User: The target is the ubiquitin-conjugating enzyme E2 of African swine fever virus: MVSRFLLTEYRNLTENPSEHFKVSVNENNLTEWDVILKGPSDTFYEGGLFKAKITFPPNYPYEPPKLTFTSEMWHPNIYPDGRLCISILHTDNVEERGMTWSPAQKIETVLLSVISLFNEPNTDSPANVDAAKSYRKLMHKEDLESYPMEVKKTVKKSLDECSAEDIEYFKNAVFNVPAIPSDAYEDEHEDEEMEDGTYILTYDDEDEEEEDDEMDDE

The starting nanobody is: EVQLVESGGGLVQAGGSLRLSCAASGFIFLFSRFGWYRQAPGKQRVVVASIFASGITAYANSVKGRFTISRDNAKNTVYLQMNSLKPEDTAVYYCARVREYSGKQYHSWGQGTQVTVSS

Co-folded model of the target and the binder:
Amino acid sequence: MVSRFLLTEYRNLTENPSEHFKVSVNENNLTEWDVILKGPSDTFYEGGLFKAKITFPPNYPYEPPKLTFTSEMWHPNIYPDGRLCISILHTDNVEERGMTWSPAQKIETVLLSVISLFNEPNTDSPANVDAAKSYRKLMHKEDLESYPMEVKKTVKKSLDECSAEDIEYFKNAVFNVPAIPSDAYEDEHEDEEMEDGTYILTYDDEDEEEEDDEMDDE
Amino acid sequence: EVQLVESGGGLVQAGGSLRLSCAASGFIFLFSRFGWYRQAPGKQRVVVASIFASGITAYANSVKGRFTISRDNAKNTVYLQMNSLKPEDTAVYYCARVREYSGKQYHSWGQGTQVTVSS
Repeated sequence: MVSRFLLTEYRNLTENPSEHFKVSVNENNLTEWDVILKGPSDTFYEGGLFKAKITFPPNYPYEPPKLTFTSEMWHPNIYPDGRLCISILHTDNVEERGMTWSPAQKIETVLLSVISLFNEPNTDSPANVDAAKSYRKLMHKEDLESYPMEVKKTVKKSLDECSAEDIEYFKNAVFNVPAIPSDAYEDEHEDEEMEDGTYILTYDDEDEEEEDDEMDDE
Repeated sequence: EVQLVESGGGLVQAGGSLRLSCAASGFIFLFSRFGWYRQAPGKQRVVVASIFASGITAYANSVKGRFTISRDNAKNTVYLQMNSLKPEDTAVYYCARVREYSGKQYHSWGQGTQVTVSS
């Protein structure tokens, strides 16, 4: 029963690939999926490829799956051990905002909800107190550098732990040539039509040495 | 309205240095990805360096070790430090805010600043 639901969802996800994540099945156990989450645009996590495992209960979809990051993460709602604190994966009566688990939920919806959490952390009950404290200082403009710097370390580490094939899957190393200016998302032409070269995303430690003198203005 | 204003270009001898600045407004700078691009006469505009909101950077092979992109989140400003300049670095340099959706990149461009490297 679980295997039929999982195989159907897995096939749909692999036949309709997403730019936001890549799923793969643990070949020895269909109830354990490996996931790579691409750090979303317009977040500090952009450029990262973060690994997680999804474990499905025997009575899925009547109980939610578990999602645990195996990549090191710096986020208020992710425990230091990688466990994710998000309402969509809870069956408890949550009186606050956010949707809880229902059997109609799909794994794609869960993954998209996790990705959206990178953009909007929930600071009411943090899983990582130090990350939440740093995030509050950032939002109050008391410290604009520490939270991005900690996230930068996790982004670098996530890419060091990824294979070249996974990096190529997400096309992270290709920079596009200039395109016709877009007024909105109604533009039918894509920047990718212009080819000018390939660039490898690199992490240059020399940037950190030059920034030390400029951070005195905090 | 998104605005990006470049400055700091000019004429410099080969082997010299310049620092370009890009003042940004009209959007949330803190969460944005930026890039420096250049366009030589008769050539296509190409990416030179990129910087993510976290401060992660990437460089074109032709400028690695010579150019450094950086950002100042308090001043909403992006920089390009260009060292060991060569005549082939001569171009109009553009700052851009870069957004990526569905594997496609969208750019908001500045007006550009001329950099000329004489031999």

With each chain numbered sequentially, which site are we considering?

Advisor: It spans the target's E19, K38 and S41 to G47 loop, a largely helical stretch from L138 to L159, and an acidic tail containing L201 and Y203. The starting nanobody has no reliable placement on the target. Every structure and binding verdict here is predicted rather than measured.

User: Call the best design so far the template. How does L30I+A58V+Q105N fare, with no starting contacts to go on?

Advisor: It is inferior by the score, so the template stays. With a modest swap in each binding loop, the binder still has no dependable position, and no contacts explain the drop.

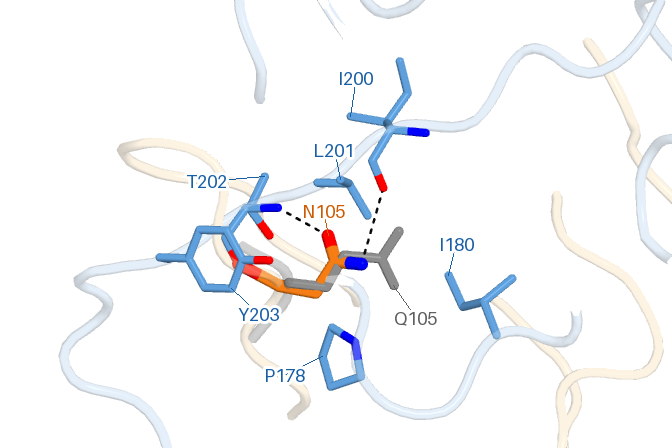
Q105N near target I200 to Y203, with the old binder overlaid on the new pose, the old side chain gray, the new orange and target residues blue. Only one of the repeated predictions is pictured each time, with dashes for its possible hydrogen bonds; the text follows the consensus of the predictions, so the two can differ.

User: What about A53P+Y101D+Q105E, also from the unplaced start?

Advisor: Predicted binding is far stronger, and this becomes the template. In CDR2, P53 rests against target T43 and F44. In CDR3, D101 and E105 lie near like charges, target E19 and E195 respectively, which hardly explains a gain. Proline may shape its loop helpfully, but no swap is isolated.

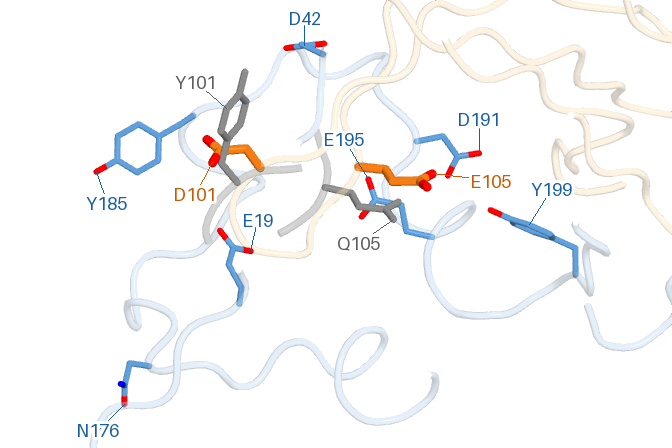
Q105E and Y101D, with target residues including E19, D42 and E195.

User: Next is R33H+I56D+Y106V. R33 in CDR1 forms a salt bridge with target E46, I56 touches target V155, K156 and Y203, and Y106 meets target E190.

Advisor: This design is far less likely to bind, by the model. It has no credible docking position. Losing a charge pair and putting a carboxylate against a partly nonpolar patch could both contribute.

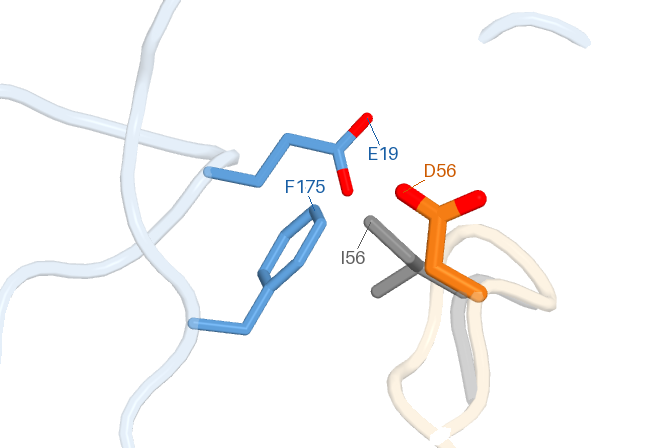
I56D with target E19 and F175, the old binder overlaid on the new pose.

User: And F31H+Y59L+H107K? F31 in CDR1 contacts target D42, F44 and M139. Y59 grazes target I200, T202 and D204, and H107 grazes target E190, D191 and M194.

Advisor: It is computed to be unfavorable. The binder docks differently: H31 hydrogen-bonds to the target's D42 backbone and touches its N119, while L59 meets target I200 and pairs backbones with L201 and Y203. K107 has no lasting partner. Lost nonpolar contact with target F44 may contribute, though the rearrangement obscures the cause.

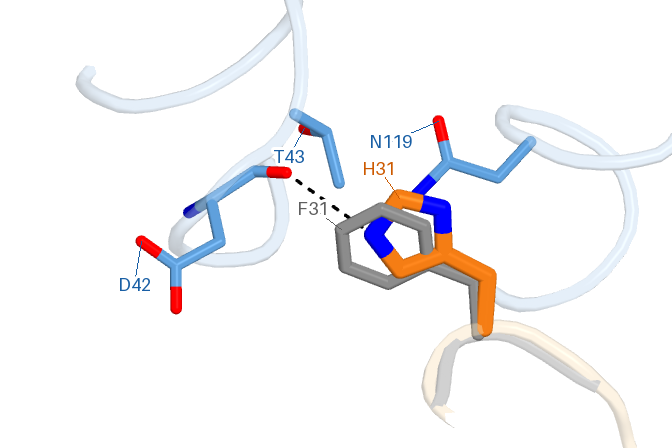
F31H with target D42, T43 and N119, the old binder overlaid on the new pose.

User: What does I56Y+A58T+G103H do? I56 lies against target V155, K156 and Y203, A58 touches target L201, and G103's backbone hydrogen-bonds to target E19.

Advisor: Predicted binding is much weaker, and the binder cannot be placed with confidence. All three side chains grow, so crowding is plausible, as is a loss of glycine's flexibility.

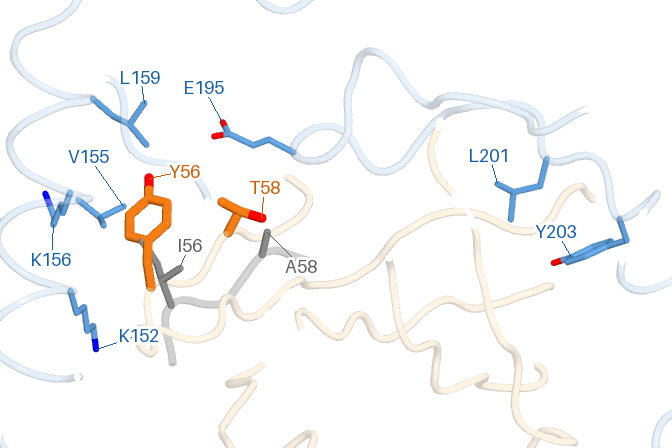
I56Y and A58T, with target residues including V155, K156, L201 and Y203.

User: Consider L30I+F31I in CDR1. L30 touches target F44 and L138, and F31 touches target D42, F44 and M139.

Advisor: It is about level by the score, so the template stays. The pose differs, yet I30 keeps the same partners and I31 retains target D42 and F44. An aromatic ring at binder position 31 appears dispensable.

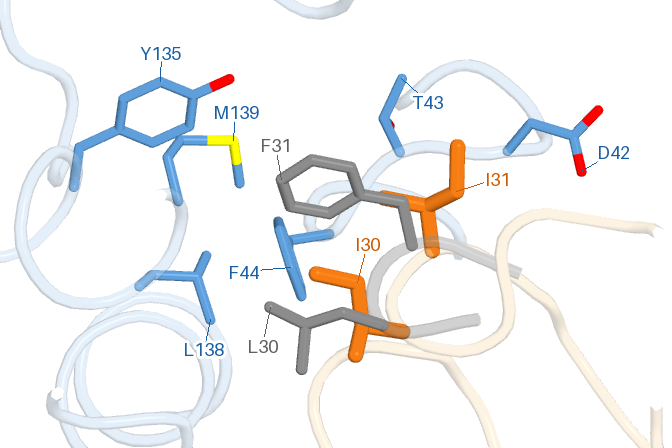
F31I and L30I, with target residues including D42, F44, L138 and M139.

User: How about F31P+I56L? F31 has those same contacts, and I56 meets target V155, K156 and Y203.

Advisor: This design is superior by the score and becomes the template. P31 keeps only target D42, and L56 only target Y203. However, the binder shifts, bringing P53 against target E46, S54 against target V151, and R97 into a salt bridge with target D42. The gain may come from this reseating.

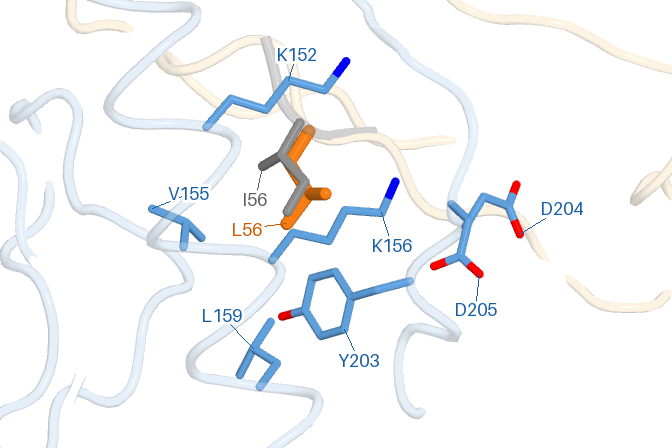
I56L, with target residues including K152, K156 and Y203.

User: Next, V98I+E100L+H107F in CDR3. V98 and H107 lack steady partners. E100 forms a salt bridge with target K38, bonds through its backbone to target S41, and sits near target E46.

Advisor: It is computed to be strongly unfavorable. L100 keeps the backbone bond but cannot pair with the lysine. I98 and F107 touch target P178 in a shifted pose, and binder R33 and P53 lose their packing against target E46. The missing salt bridge is a likely contributor.

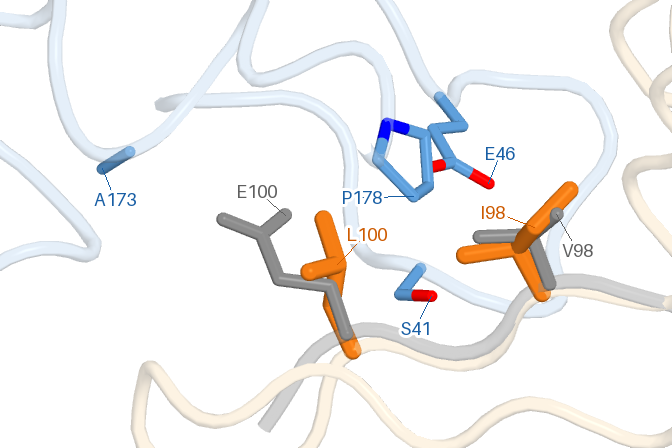
E100L and V98I with target S41, E46, A173 and P178, the old binder overlaid on the new pose.

User: What about R99N alone? This CDR3 arginine forms a salt bridge with target D42.

Advisor: Predicted binding is stronger, and the swap enters the template. N99 hydrogen-bonds to target D42, while a shift brings L30 against target L144 and takes S54 off target V151. In this setting, a shorter, neutral donor seems to satisfy the aspartate while letting the binder settle better.

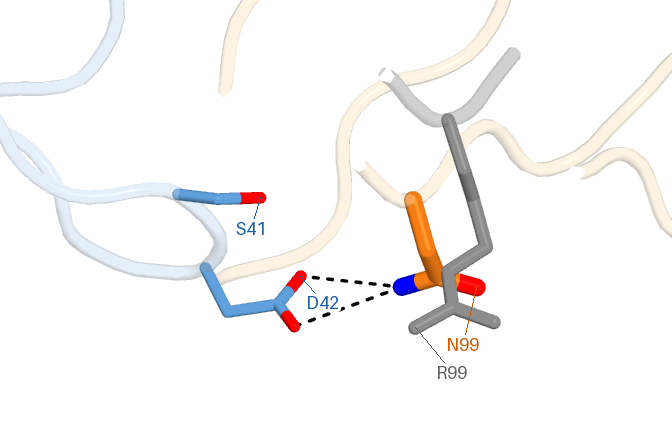
R99N with target S41 and D42.

User: And A58V+N99R+D101E? A58 touches target L201, N99 has that hydrogen bond, and D101 has no steady contact.

Advisor: The design is less likely to bind, by the model. V58 meets target Y199 and Y203, R99 regains its salt bridge, and E101 brushes target E19. The binder's framework gains contacts with target E190 and E192, but L30 loses target L144. Undoing the previous swap may cost something, as may the branched valine.

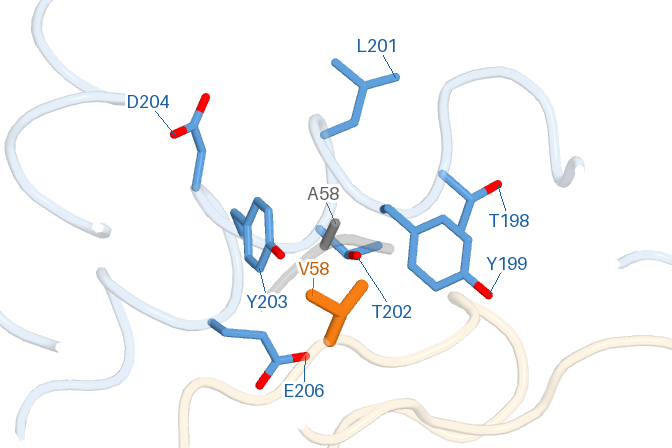
A58V, with target residues including Y199, L201 and Y203.

User: Take S54M+A58K+G103K. S54 touches target K152, A58 touches target L201, and G103's backbone bonds to target E19.

Advisor: It is far inferior by the score, with no trustworthy pose. Three small interface residues become long ones, which may not fit, even though lysine might seem suited to an acidic target.

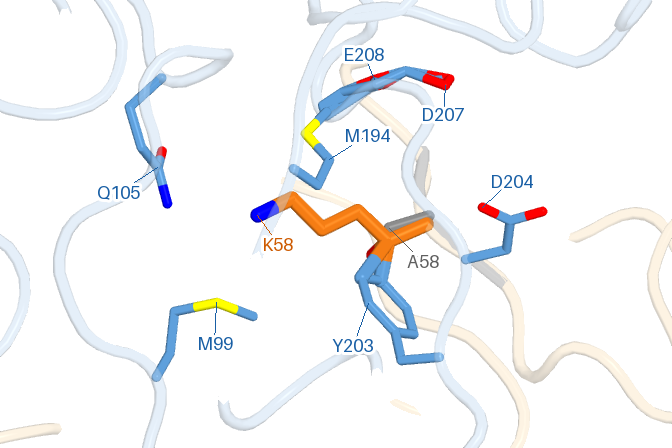
A58K with target residues including Y203, D204 and D207, the old binder overlaid on the new pose.

User: What happens with P53M+K104Y+H107Y? P53 contacts target T43, F44 and E46, K104 has no steady partner, and H107 grazes target S182.

Advisor: Predicted binding is far weaker, and no convincing complex forms. Methionine may be too long to sit against that target loop, although the tyrosines could share the blame.

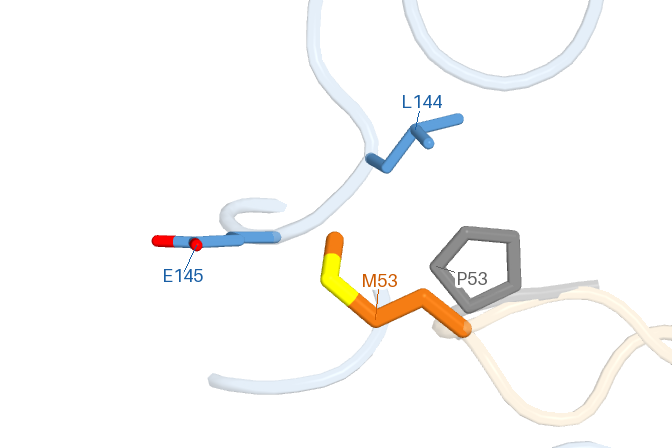
P53M with target L144 and E145, the old binder overlaid on the new pose.

User: And G55Q+L56W in CDR2? G55 lightly touches target K152, and L56 rests on target Y203.

Advisor: This pair is computed to be highly unfavorable, leaving the binder's position uncertain. Tryptophan may overfill the leucine's space, or the turn may need glycine's backbone freedom.

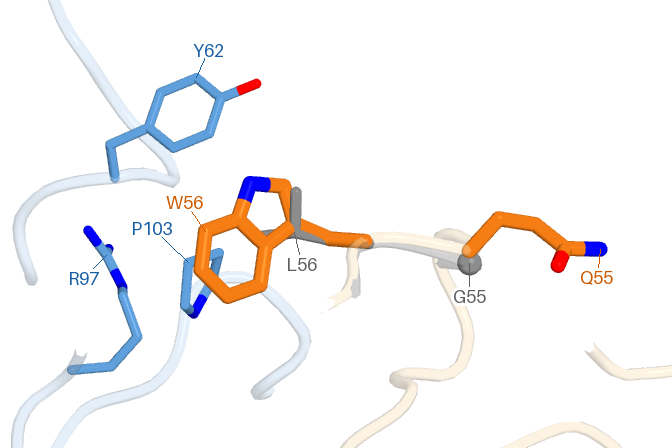
L56W and G55Q with target Y62, R97 and P103, the old binder overlaid on the new pose.

User: Next is L30G+P31K+E105Q. L30 touches target F44, L138 and L144, P31 touches target D42, and E105 has no steady contact.

Advisor: By the model, it is much less likely to bind. No reliable pose emerges. Glycine removes the side chain covering a hydrophobic patch, a plausible cost that the accompanying swaps prevent us from isolating.

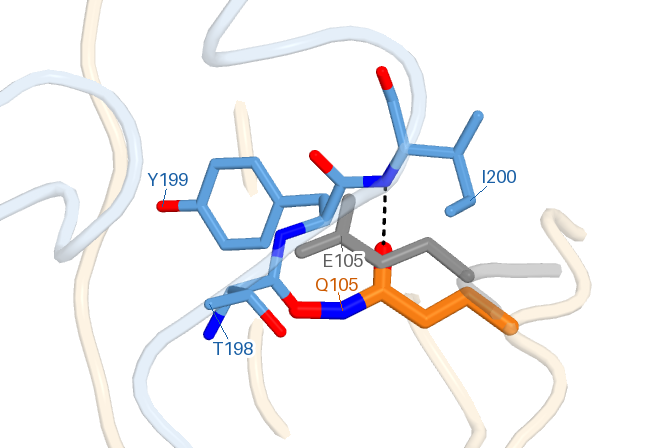
E105Q with target T198, Y199 and I200, the old binder overlaid on the new pose.

User: How does P53I+S54Y+H107N fare? P53 meets target T43, F44 and E46, S54 meets target K152, and H107 skims target S182.

Advisor: The score marks it as far inferior, and its placement is unresolved. Added bulk at two neighboring positions may keep CDR2 from approaching the target closely.

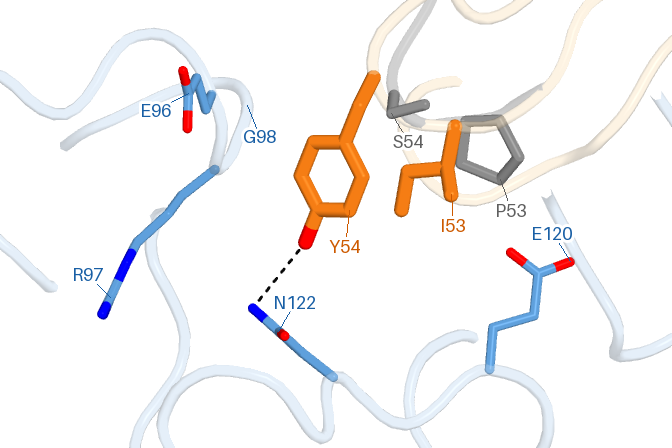
S54Y and P53I with target residues including E96, R97 and E120, the old binder overlaid on the new pose.

User: What about P31I+N99R+D101E? P31 touches target D42, N99 hydrogen-bonds to it, and D101 has no steady partner.

Advisor: Predicted binding is slightly stronger, making this the template. I31 touches target D42 and F44, R99 forms its salt bridge, E101 brushes target E19, and S54 regains target V151 as the pose shifts. The same two CDR3 swaps lose ground alongside A58V, suggesting that I31 helps, V58 hurts, or both.

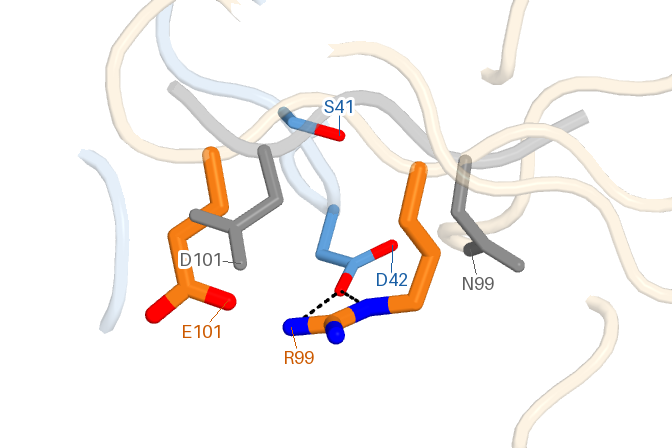
N99R and D101E with target S41 and D42.

User: Then R99N+E100M+E105Y? R99 pairs with target D42. E100 pairs with target K38 and contacts the target's S41 and A173, while E105 grazes target P178.

Advisor: It is computed to be very unfavorable. In a different pose, N99 has no steady partner, M100 meets target D34, I36 and K51, and Y105 hydrogen-bonds to target S163 and D166. These new contacts apparently cannot replace the old arrangement, including the salt bridge to target K38.

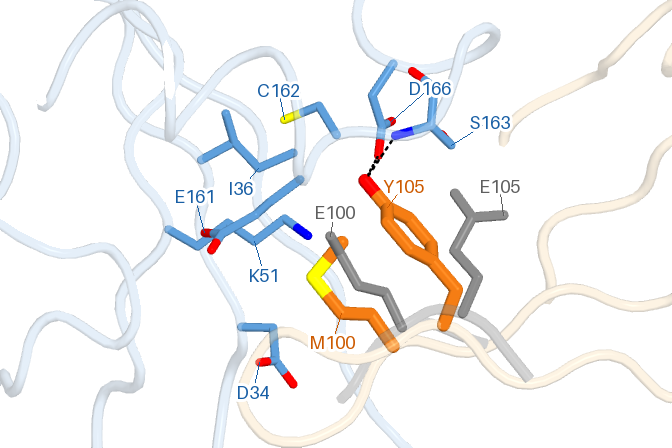
E105Y and E100M, with target residues including I36, K51, S163 and D166.

User: Consider I28T+A58V+E105F. I28 in CDR1 has no steady contact, A58 touches target L201 and Y203, and E105 grazes target P178.

Advisor: This design is far less likely to bind, by the model, and lacks a dependable pose. Valine may crowd the target's tail, but its earlier designs fall less sharply, so the other swaps may matter too.

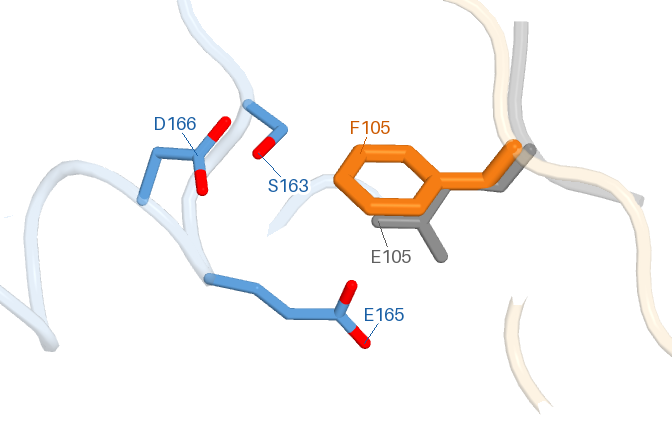
E105F with target S163, E165 and D166, the old binder overlaid on the new pose.

User: And L30I+P53G+S102G? L30 touches target F44, L138 and L144, P53 touches target T43 and F44, and S102's backbone bonds to target E19.

Advisor: It is slightly superior by the score and becomes the template. I30 keeps target F44 and L144, G53 skims target F44 and P148, and G102 preserves the backbone bond. With a shift, I31 gains target T43, while S54 loses target V151 and R99 loses its salt bridge. These mixed changes do not clearly explain the small gain.

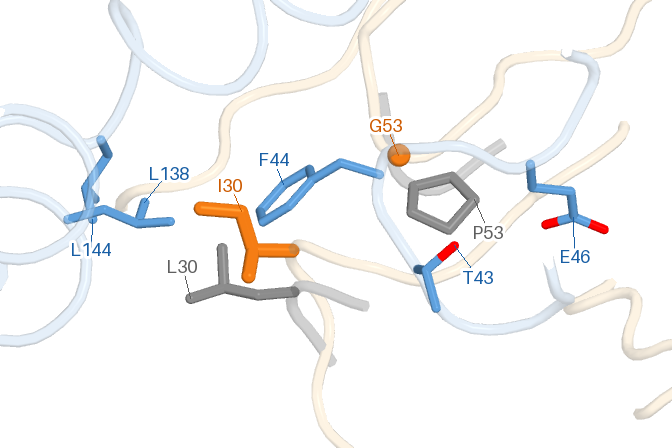
L30I and P53G with target T43, F44, E46, L138 and L144.

User: Which design is best overall?

Advisor: That template, which carries L30I+F31I+A53G+I56L+Y101E+S102G+Q105E. Its predicted binding is far stronger than the start's, and its interface is confidently modelled. Its sequence is: EVQLVESGGGLVQAGGSLRLSCAASGFIFIISRFGWYRQAPGKQRVVVASIFGSGLTAYANSVKGRFTISRDNAKNTVYLQMNSLKPEDTAVYYCARVREEGGKEYHSWGQGTQVTVSS

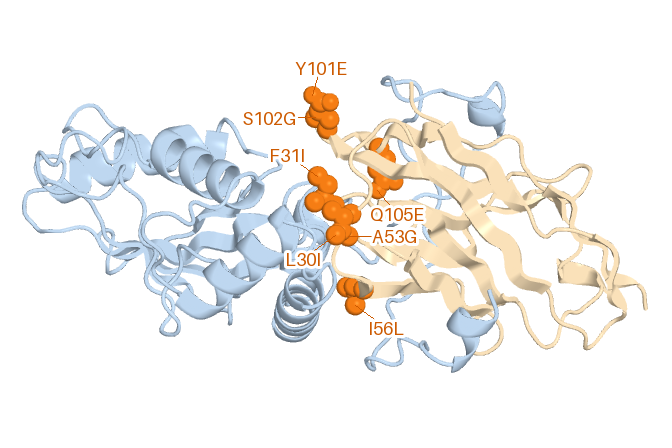
The whole final complex, with the target pale blue, the binder pale orange and side chains that differ from the start as orange spheres.

User: What does this target want from a binder?

Advisor: The predictions favor aliphatic side chains on two patches: binder I30 and I31 around target F44, and binder L56 against target K152, K156 and Y203. Binder A58 and V47 cover target L201, while binder T57 and Y59 pair backbones with target D204 and T202.

They also favor specific charge pairs: binder R33 with target E46, binder R97 with target D42, and binder E100 with target K38. Binder position 99 can meet D42 with asparagine or arginine, depending on context. Proline or glycine suits binder position 53, and glycines at 102 and 103 offer backbone bonds to target E19.

The warnings come from combined swaps, so each is an inference. The predictions disfavor removing the binder's charges at 33 or 100, stripping the side chain from 30, putting an acid or aromatic ring at 56, and adding bulky side chains at 53 to 55 or 103. At 58, they favor keeping alanine.